# Binder Design Against a Phytoplasma DUF2963 Protein

The target is a DUF2963 domain-containing protein from Candidatus Phytoplasma solani.

Target sequence: MKKIIKEIIDNNGYKITEESNENNQIIKRTTYNPDGVRIDWIEKYDPQTGNKIKKTYYNNLNSKKIDFIVEYDPQTGNKTKTTKQHQTK

Starting binder, the first template: SLEAKLEPFKGVMSKEQAESFLERIINRAKRFGHKDLVEKLRAKMSQEELLKYIAKKMIEKGLVPKEPEDEEKITSEALREIFEEILEEQ

Here is the predicted structure of the unmutated complex.
Amino acid sequence: MKKIIKEIIDNNGYKITEESNENNQIIKRTTYNPDGVRIDWIEKYDPQTGNKIKKTYYNNLNSKKIDFIVEYDPQTGNKTKTTKQHQTK
Amino acid sequence: SLEAKLEPFKGVMSKEQAESFLERIINRAKRFGHKDLVEKLRAKMSQEELLKYIAKKMIEKGLVPKEPEDEEKITSEALREIFEEILEEQ
Repeated sequence: MKKIIKEIIDNNGYKITEESNENNQIIKRTTYNPDGVRIDWIEKYDPQTGNKIKKTYYNNLNSKKIDFIVEYDPQTGNKTKTTKQHQTK
Repeated sequence: SLEAKLEPFKGVMSKEQAESFLERIINRAKRFGHKDLVEKLRAKMSQEELLKYIAKKMIEKGLVPKEPEDEEKITSEALREIFEEILEEQ
């Protein structure tokens, strides 16, 4: 199935990408650091409700590492879980 | 040192995560349209020095997040105020 990826430049010149399904419902939004390369966070959405279901915060010092994951109930939009991904000093 | 300024973050997040958080604060300030303030500060100090001052201000203002997502509650005005106060103290 084809996914549509759209690059957006916000009002202050910073890159965001949005991925949508064939029905123009947003399923993923990637917010980049000001350099436009390293990922700051990724948000995932339930296309049926439009609610955020997951936000993954990446480490701003090492963009291959994840700092935190926050999960949400797609029906209510309420936070259900926070997972810290660090065992570093 | 930066490590000493991060001590109040201990128990909330690791040292690496605290540094990452402070870098994200700078990045968010730029996204909120405060790039000129950030540039003025970086003309006067190193990145590490800026992170130390930001950490100090966040502690003073009670803005250290208790949960990772609490950083979303830090407003554009709060960040502008922090950066202006740091600049003023130079």

Every structure and every binding effect here is computed, not measured in a laboratory.

## R28E, K30M, E71H

Problem: Three swaps are made together. In the binder's helix 2, R28 has no steady contact with the target, while K30 lies against the target's Y14 and P34. In helix 5, the binder's E71 only grazes the target's Y57. Would you expect the trio to help this binder engage the target?

Solution: Yes, it should help, with a large predicted gain, and this design becomes the template. M30 keeps the contact with Y14 and P34, and E28 grazes W41. H71 now rests on W41 and Y57 and hydrogen-bonds to K55 and Y57. An aromatic ring beside two others may account for part of the gain, but the swaps are not separated.

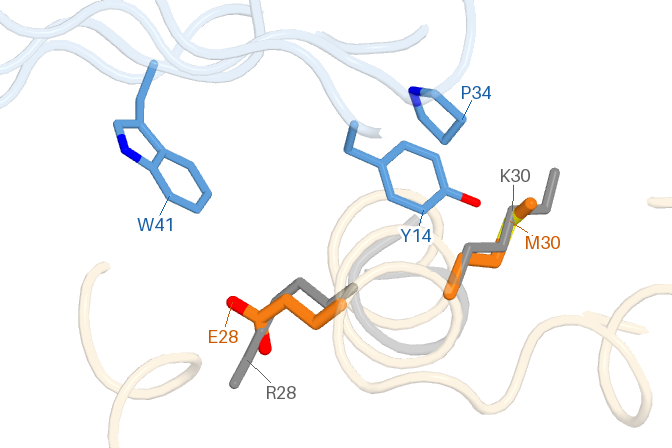
Close-up of K30M and R28E near the target's Y14, P34 and W41, with the old side chains gray, the new ones orange and the target's residues blue. Here and below, any dashes link polar atoms that lie close in one sampled model; the description keeps to bonds found in a majority of the models.

## E23V

Problem: Binder residue E23, in helix 2, sits against the target's N60. Valine is smaller and carries no charge. Does the E23V design show enhanced predicted affinity over the template?

Solution: Yes, enhanced, by a clear step, and E23V joins the template. V23 touches the same N60, so the contacts alone don't explain the gain. Perhaps a nonpolar side chain is simply easier to bury here than a charged one.

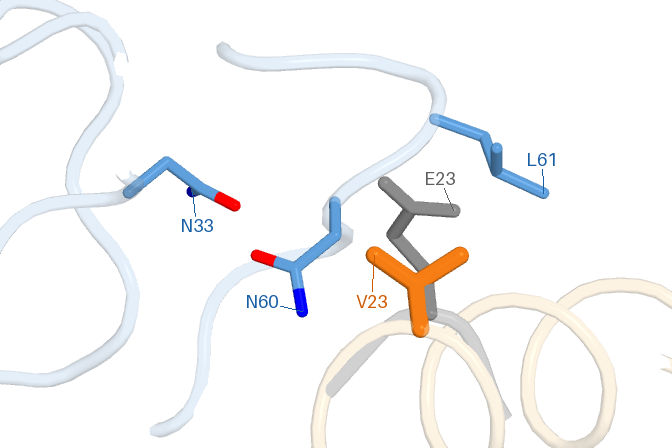
Close-up of E23V near the target's N33, N60 and L61.

## Q17E

Problem: The binder's Q17, near the start of helix 2, uses its side chain to hydrogen-bond to the backbone of the target's D67 and Q85. It also lies against D67, F68 and Q87. Glutamate is almost the same size but negatively charged. Does Q17E reduce the binder's predicted affinity for the target?

Solution: Yes, it reduces it, and heavily; the template stands. E17 still touches D67 and F68, but both hydrogen bonds are gone. The likely reason is repulsion, since the new negative charge sits close to D67's.

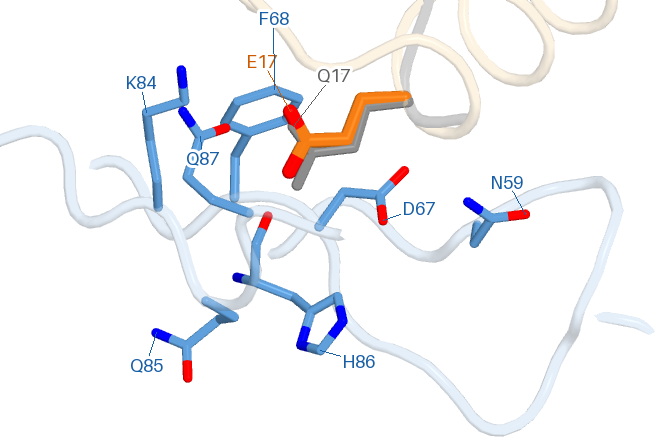
Close-up of Q17E near the target's D67, F68, Q85 and Q87.

## K15R, S20P, E69K

Problem: In the binder's helix 2, K15 has no steady target contact. S20 rests on the target's N59 and hydrogen-bonds to N60 through both its side chain and its backbone. In helix 5, E69 touches V70 and forms a salt bridge with K79. Would you expect these three swaps to help the binder engage the target?

Solution: No, they should hinder engagement severely, so the template is kept. The model no longer places this binder reliably, and no new contacts can be read. Proline is a poor fit inside a helix, which makes S20P a suspect, though nothing here isolates it.

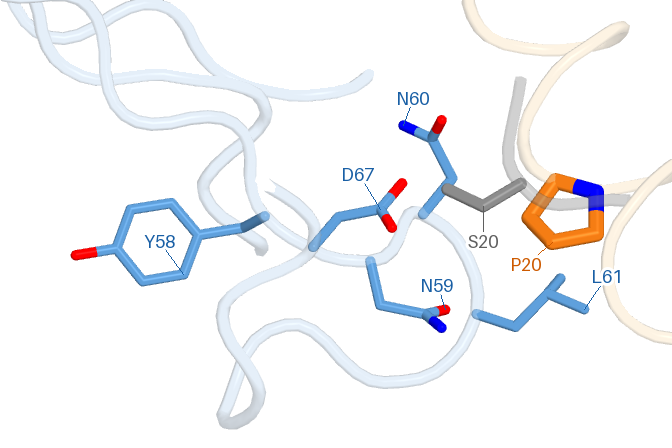
Close-up of S20P near the target's N59, N60 and D67.

## E67Y, E69K, E72S

Problem: Three acidic binder residues are replaced. E67, in the loop before helix 5, pairs with the target's K79. E69 pairs with K79 too and touches V70. E72 bridges to K52 and K55, although it also lies near the target's acidic E43. Does this design show enhanced predicted affinity over the template?

Solution: No, greatly diminished, and the template is unchanged. Again the predicted placement is too uncertain to yield contacts. A plausible reason is lost charge attraction, as all three swaps remove a negative charge from a lysine-rich area. Their separate shares are unknown.

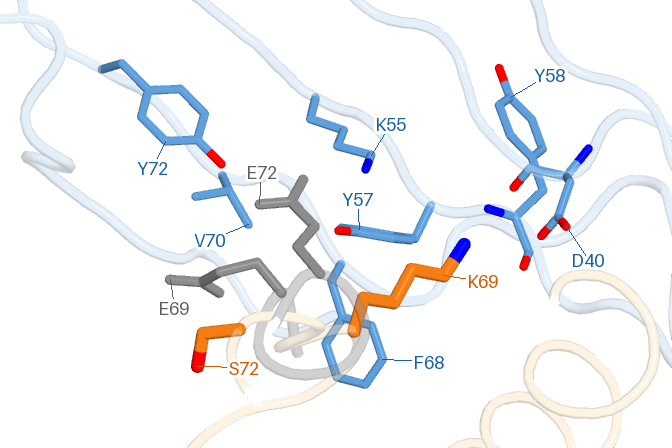
Close-up of E69K and E72S near the target's K55, Y57 and V70, with the variant laid onto the earlier design's pose.

## E16Y, Q17P, R31W

Problem: All three positions are in the binder's helix 2. E16 grazes the target's N59, L61 and Q87, and Q17 has the contacts described earlier. R31 forms a salt bridge with D40, hydrogen-bonds to the backbone of Y32, and lies against Y14 and W41. Do these swaps reduce the binder's predicted affinity for the target?

Solution: Yes, they reduce it by a wide margin, and the template holds. Y16 reaches F68, P17 keeps only D67, and W31 touches Y14, T31 and W41 while its backbone bonds to N12. Tryptophan has no charge to offer D40, which may be part of the cost, but the swaps came as a set.

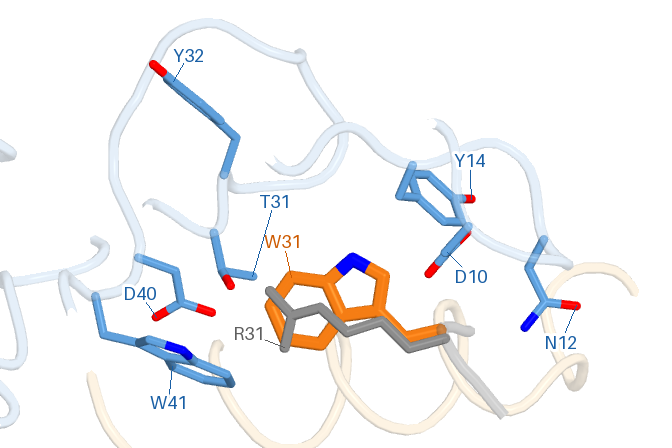
Close-up of R31W near the target's Y14, Y32, D40 and W41.

## M30V, K35R, E72D

Problem: The binder's M30 covers the target's Y14 and P34. K35, in helix 3, has no steady target contact. E72, in helix 5, bridges to K52 and K55. Would you expect these swaps to help the binder engage the target?

Solution: No, they should hinder engagement, plainly though not drastically. The template stays. V30 touches Y14 but not P34, and D72 keeps K55 but not K52. R35 gains a hydrogen bond to the backbone of N12. Valine and aspartate are shorter than the residues they replace, so lost reach may matter, with the blame still shared.

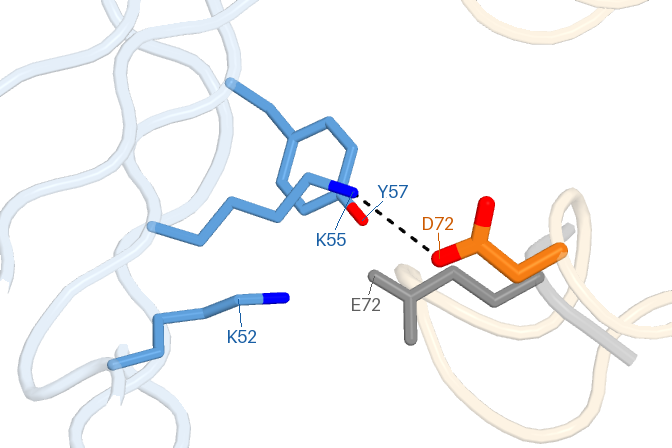
Close-up of E72D near the target's K52, K55 and Y57.

## V23T

Problem: The template's V23 rests on the target's N60. Threonine has nearly the same shape but adds a hydroxyl group. Does the V23T design show enhanced predicted affinity over the template?

Solution: No, diminished, by a plain amount, and V23 remains. T23 still touches N60, so the listed contacts don't explain the drop. Threonine's extra polarity is the likeliest culprit, in line with the earlier gain from replacing glutamate with valine.

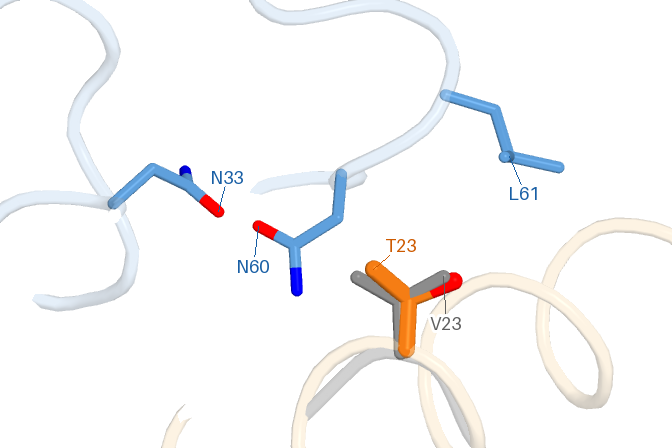
Close-up of V23T near the target's N33, N60 and L61.

## P68Y

Problem: Binder residue P68, in the loop leading to helix 5, lies against the target's F68 and T82. Tyrosine is larger, aromatic and able to hydrogen-bond. Does P68Y reduce the binder's predicted affinity for the target?

Solution: Yes, it reduces it strongly, so P68 stays in the template. Y68 touches Y57, D67 and F68 and hydrogen-bonds to D67. Elsewhere, though, the binder's E28 loses W41 and its H71 loses the hydrogen bond to K55. The bulkier ring may disturb its surroundings more than its own contacts repay.

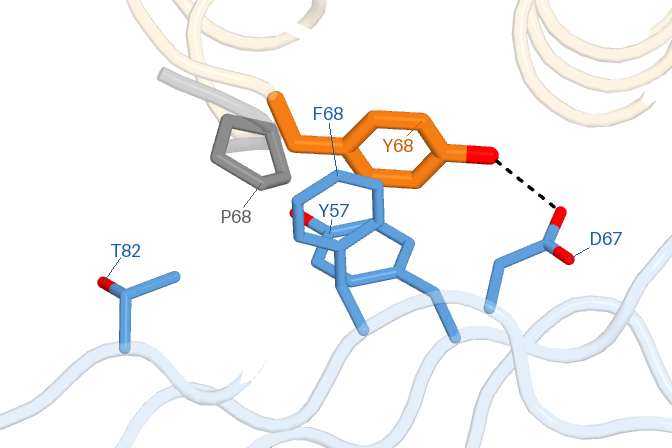
Close-up of P68Y near the target's Y57, D67, F68 and T82.

## S20T

Problem: The binder's S20 touches the target's N59 and makes its two hydrogen bonds to N60. Threonine keeps the hydroxyl and adds one methyl group. Would you expect S20T to help this binder engage the target?

Solution: No, it should hinder engagement badly, and the template is unaltered. T20 bonds to N59 instead and touches both asparagines, while the binder's M13 and Q17 lose their contact with F68. Even a methyl group may be too much bulk at this spot.

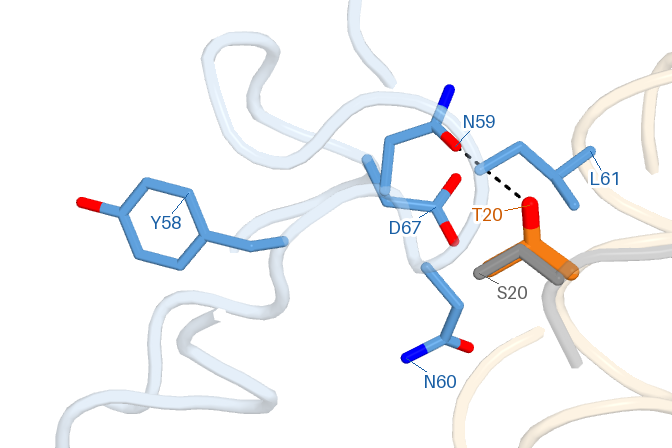
Close-up of S20T near the target's N59, N60 and D67.

## S14L, E28D, E69Q

Problem: The binder's S14, just before helix 2, grazes the target's Q87. E28 lies against W41, and E69 touches V70 and pairs with K79. Does the design with all three swaps show enhanced predicted affinity over the template?

Solution: No, comparable, so the template is retained. L14 reaches H86, D28 only grazes W41, and Q69 rests on Y57 and V70 without the salt bridge. Added nonpolar contact may offset the lost charge pairing, but the combination can't show which swaps help or hurt.

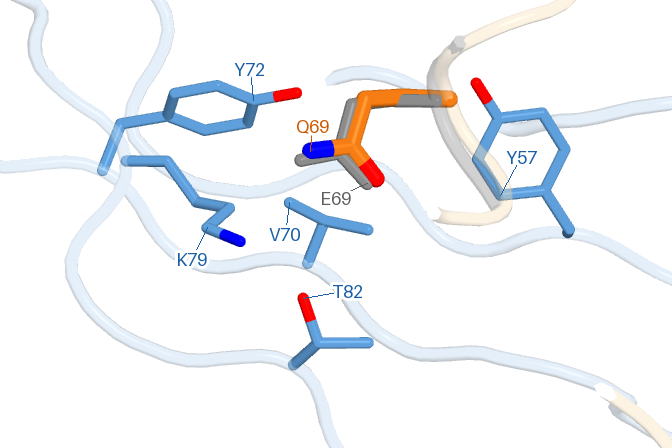
Close-up of E69Q near the target's Y57, V70 and K79.

## N27T

Problem: In the binder's helix 2, N27 hydrogen-bonds to the target's N33 and D40 through its side chain and to Y14 through its backbone. It also lies against P34. Does N27T reduce the binder's predicted affinity for the target?

Solution: Yes, it reduces it, clearly but not hugely, and N27 stays. T27 keeps only P34. Threonine lacks asparagine's amide group, which probably explains the missing side-chain hydrogen bonds.

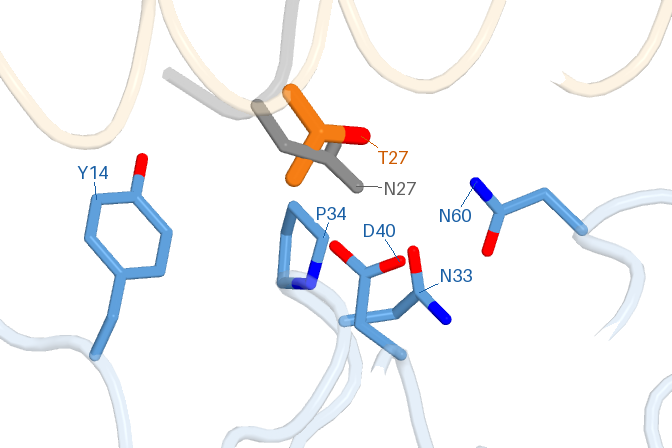
Close-up of N27T near the target's Y14, N33, P34 and D40.

## N27R

Problem: The same binder residue, N27, is now exchanged for arginine, which is long and positively charged, with the target's acidic D40 nearby. Would you expect N27R to help this binder engage the target?

Solution: No, it should hinder engagement, and by a large margin; the template is kept. R27 does form a salt bridge with D40 and still touches P34. But the bonds to N33 and Y14 vanish, and the binder's M30 loses P34. Arginine's size is the probable problem.

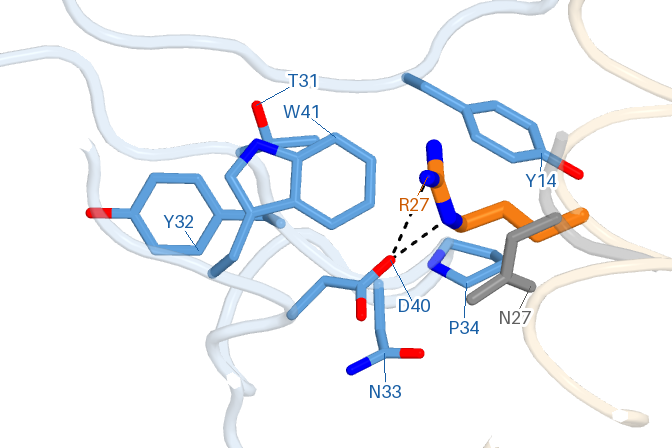
Close-up of N27R near the target's Y14, N33, P34 and D40.

## Q17W

Problem: The binder's Q17, with its hydrogen bonds to the backbone of the target's D67 and Q85, is replaced by a large aromatic residue. The target's F68 is close by. Does the Q17W design show enhanced predicted affinity over the template?

Solution: No, sharply diminished, and Q17 is kept. W17 touches D67, F68 and K84 and bonds to D67, but the link to Q85 is gone. The binder's M13 also loses F68, and its E67 loses K79. Tryptophan is probably too bulky here.

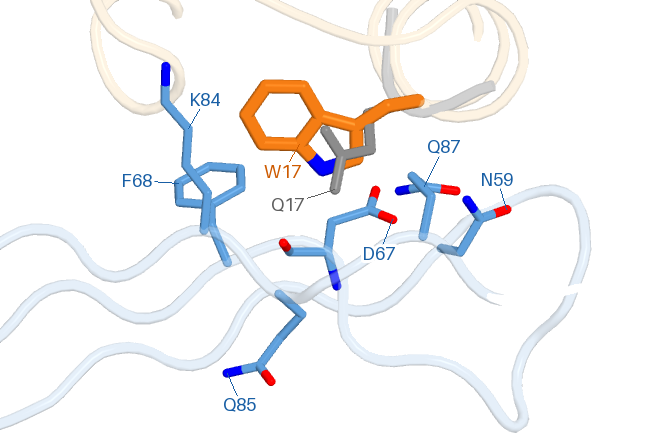
Close-up of Q17W near the target's D67, F68, K84 and Q85.

## E19R

Problem: Binder residue E19, in helix 2, rests on the target's L61 and makes no other contact. Arginine reverses its charge. Does E19R reduce the binder's predicted affinity for the target?

Solution: No, it leaves it about as it was, and the template stands. R19 only grazes L61. With no charged partner at this position, reversing the charge probably costs little.

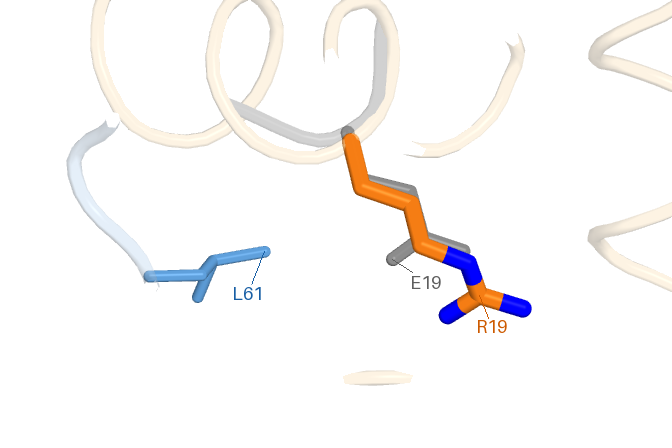
Close-up of E19R near the target's L61.

## E28P

Problem: The binder's E28, well inside helix 2, lies against the target's W41. Proline is compact and uncharged. Would you expect E28P to help this binder engage the target?

Solution: No, it should hinder engagement severely, and E28 remains. The modelled placement becomes unreliable, so there are no new contacts to interpret. Proline tends to disrupt helices, and this helix carries much of the interface.

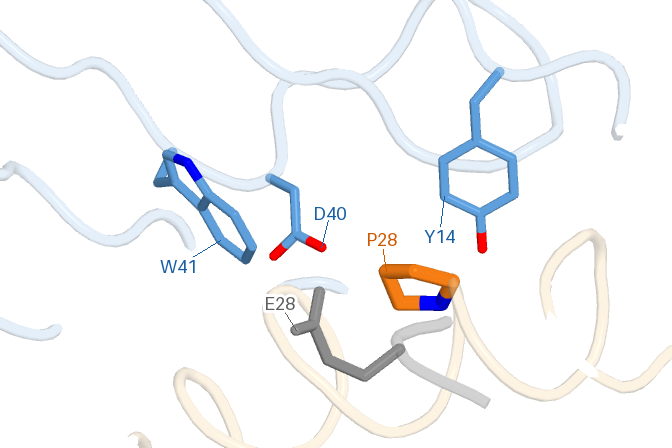
Close-up of E28P near the target's Y14, D40 and W41, with the variant laid onto the earlier design's pose.

## S14R, E67G, E69Q

Problem: The binder's S14 grazes the target's Q87, while E67 and E69 both pair with K79. Does this triple swap show enhanced predicted affinity over the template?

Solution: No, far lower, so the template is unchanged. R14 gains contact and a hydrogen bond at Q87, and Q69 touches F68 and T82, but G67 merely grazes K84. Both salt bridges to K79 are lost, a likely cost, though the three swaps can't be told apart.

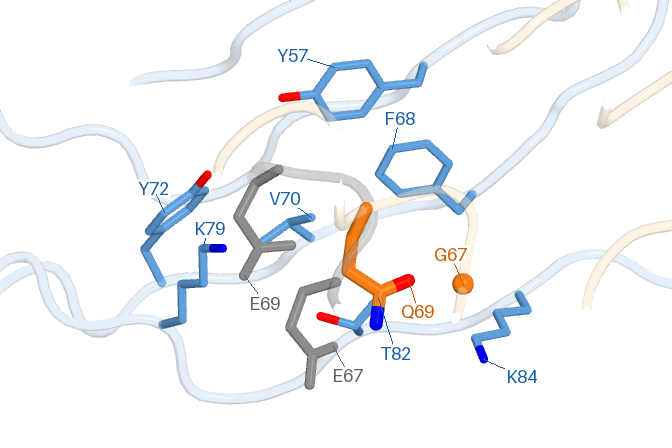
Close-up of E69Q and E67G near the target's F68, V70, K79 and T82.

## Q17E, E19L, Q47E

Problem: The binder's Q17 bonds to the backbone of the target's D67 and Q85, and its E19 rests on L61. Q47, in helix 4, only grazes L61. Do these swaps together reduce the binder's predicted affinity for the target?

Solution: Yes, they reduce it, by a plain amount, and the template holds. L19 still rests on L61, E47 has no steady contact, and E17 again sits close to D67. Repulsion there is the likely cost, since Q17E also falls short when made alone.

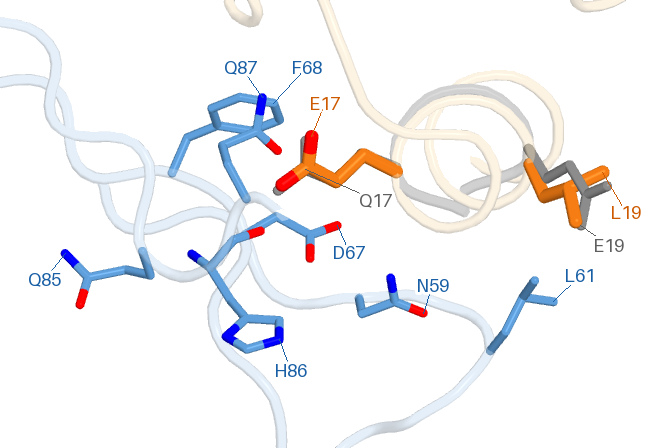
Close-up of Q17E and E19L near the target's L61, D67, F68 and Q85.

## E16L, R31N, P68V

Problem: The binder's E16 grazes the target's N59, L61 and Q87. R31 pairs with D40, and P68 lies against F68 and T82. Would you expect these swaps to help the binder engage the target?

Solution: No, they should hinder engagement strongly, and the template is kept. L16 rests on L61, V68 keeps F68 but not T82, and N31 keeps only Y14. Asparagine has no charge to pair with D40, a plausible part of the loss, though the swaps are not separated.

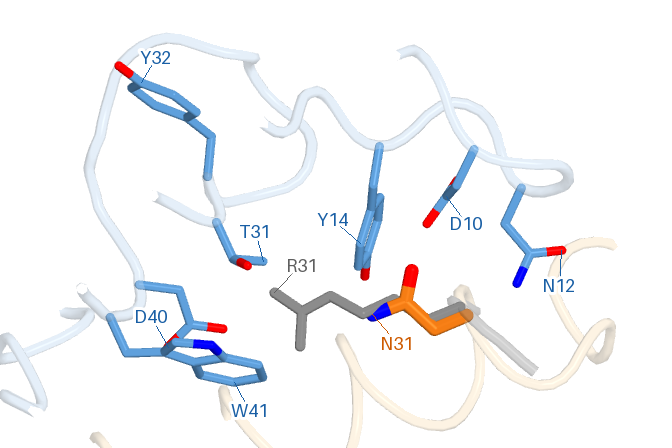
Close-up of R31N near the target's Y14, Y32, D40 and W41.

## The best design

The best design is the starting binder with R28E, K30M, E71H and E23V, predicted to be far better than the start.

Final sequence: SLEAKLEPFKGVMSKEQAESFLVRIINEAMRFGHKDLVEKLRAKMSQEELLKYIAKKMIEKGLVPKEPEDHEKITSEALREIFEEILEEQ

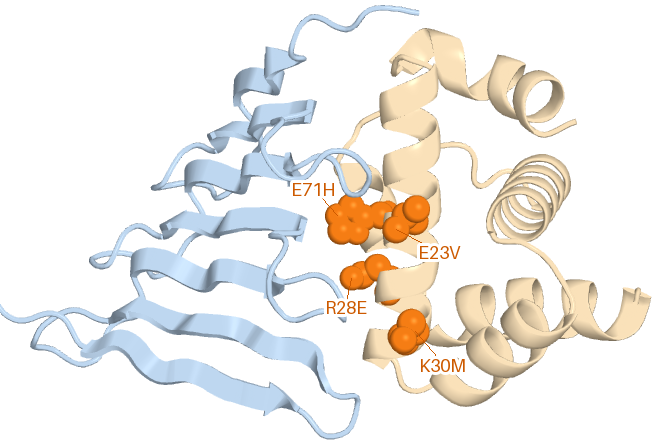
The whole final complex, with the target pale blue, the binder pale orange, and the side chains that differ from the start as orange spheres.

## What this target wants from a binder

The predictions favor a binder whose helix 2 carries most of the interface. Position 17 favors a neutral, mid-sized, hydrogen-bonding glutamine: glutamate and tryptophan each fail alone. Position 20 favors small serine, and position 27 asparagine, over both shorter-reaching threonine and bulky arginine. Position 23 favors nonpolar valine over glutamate or threonine.

Arginine at 31 appears to suit the target's D40, and methionine at 30 its Y14 and P34, but their replacements were tested only in groups. Position 19 tolerates a reversed charge.

Near helix 5, proline at 68 is favored over tyrosine. Acidic residues at 67, 69 and 72 match the target's lysines, and histidine at 71 sits well beside W41 and Y57, again on grouped evidence. Glutamine at 69 was tolerated in one combination.

What to avoid is proline within helix 2, negative charge beside the target's D67, and extra bulk at positions 17, 20 and 27, even when it brings new contacts.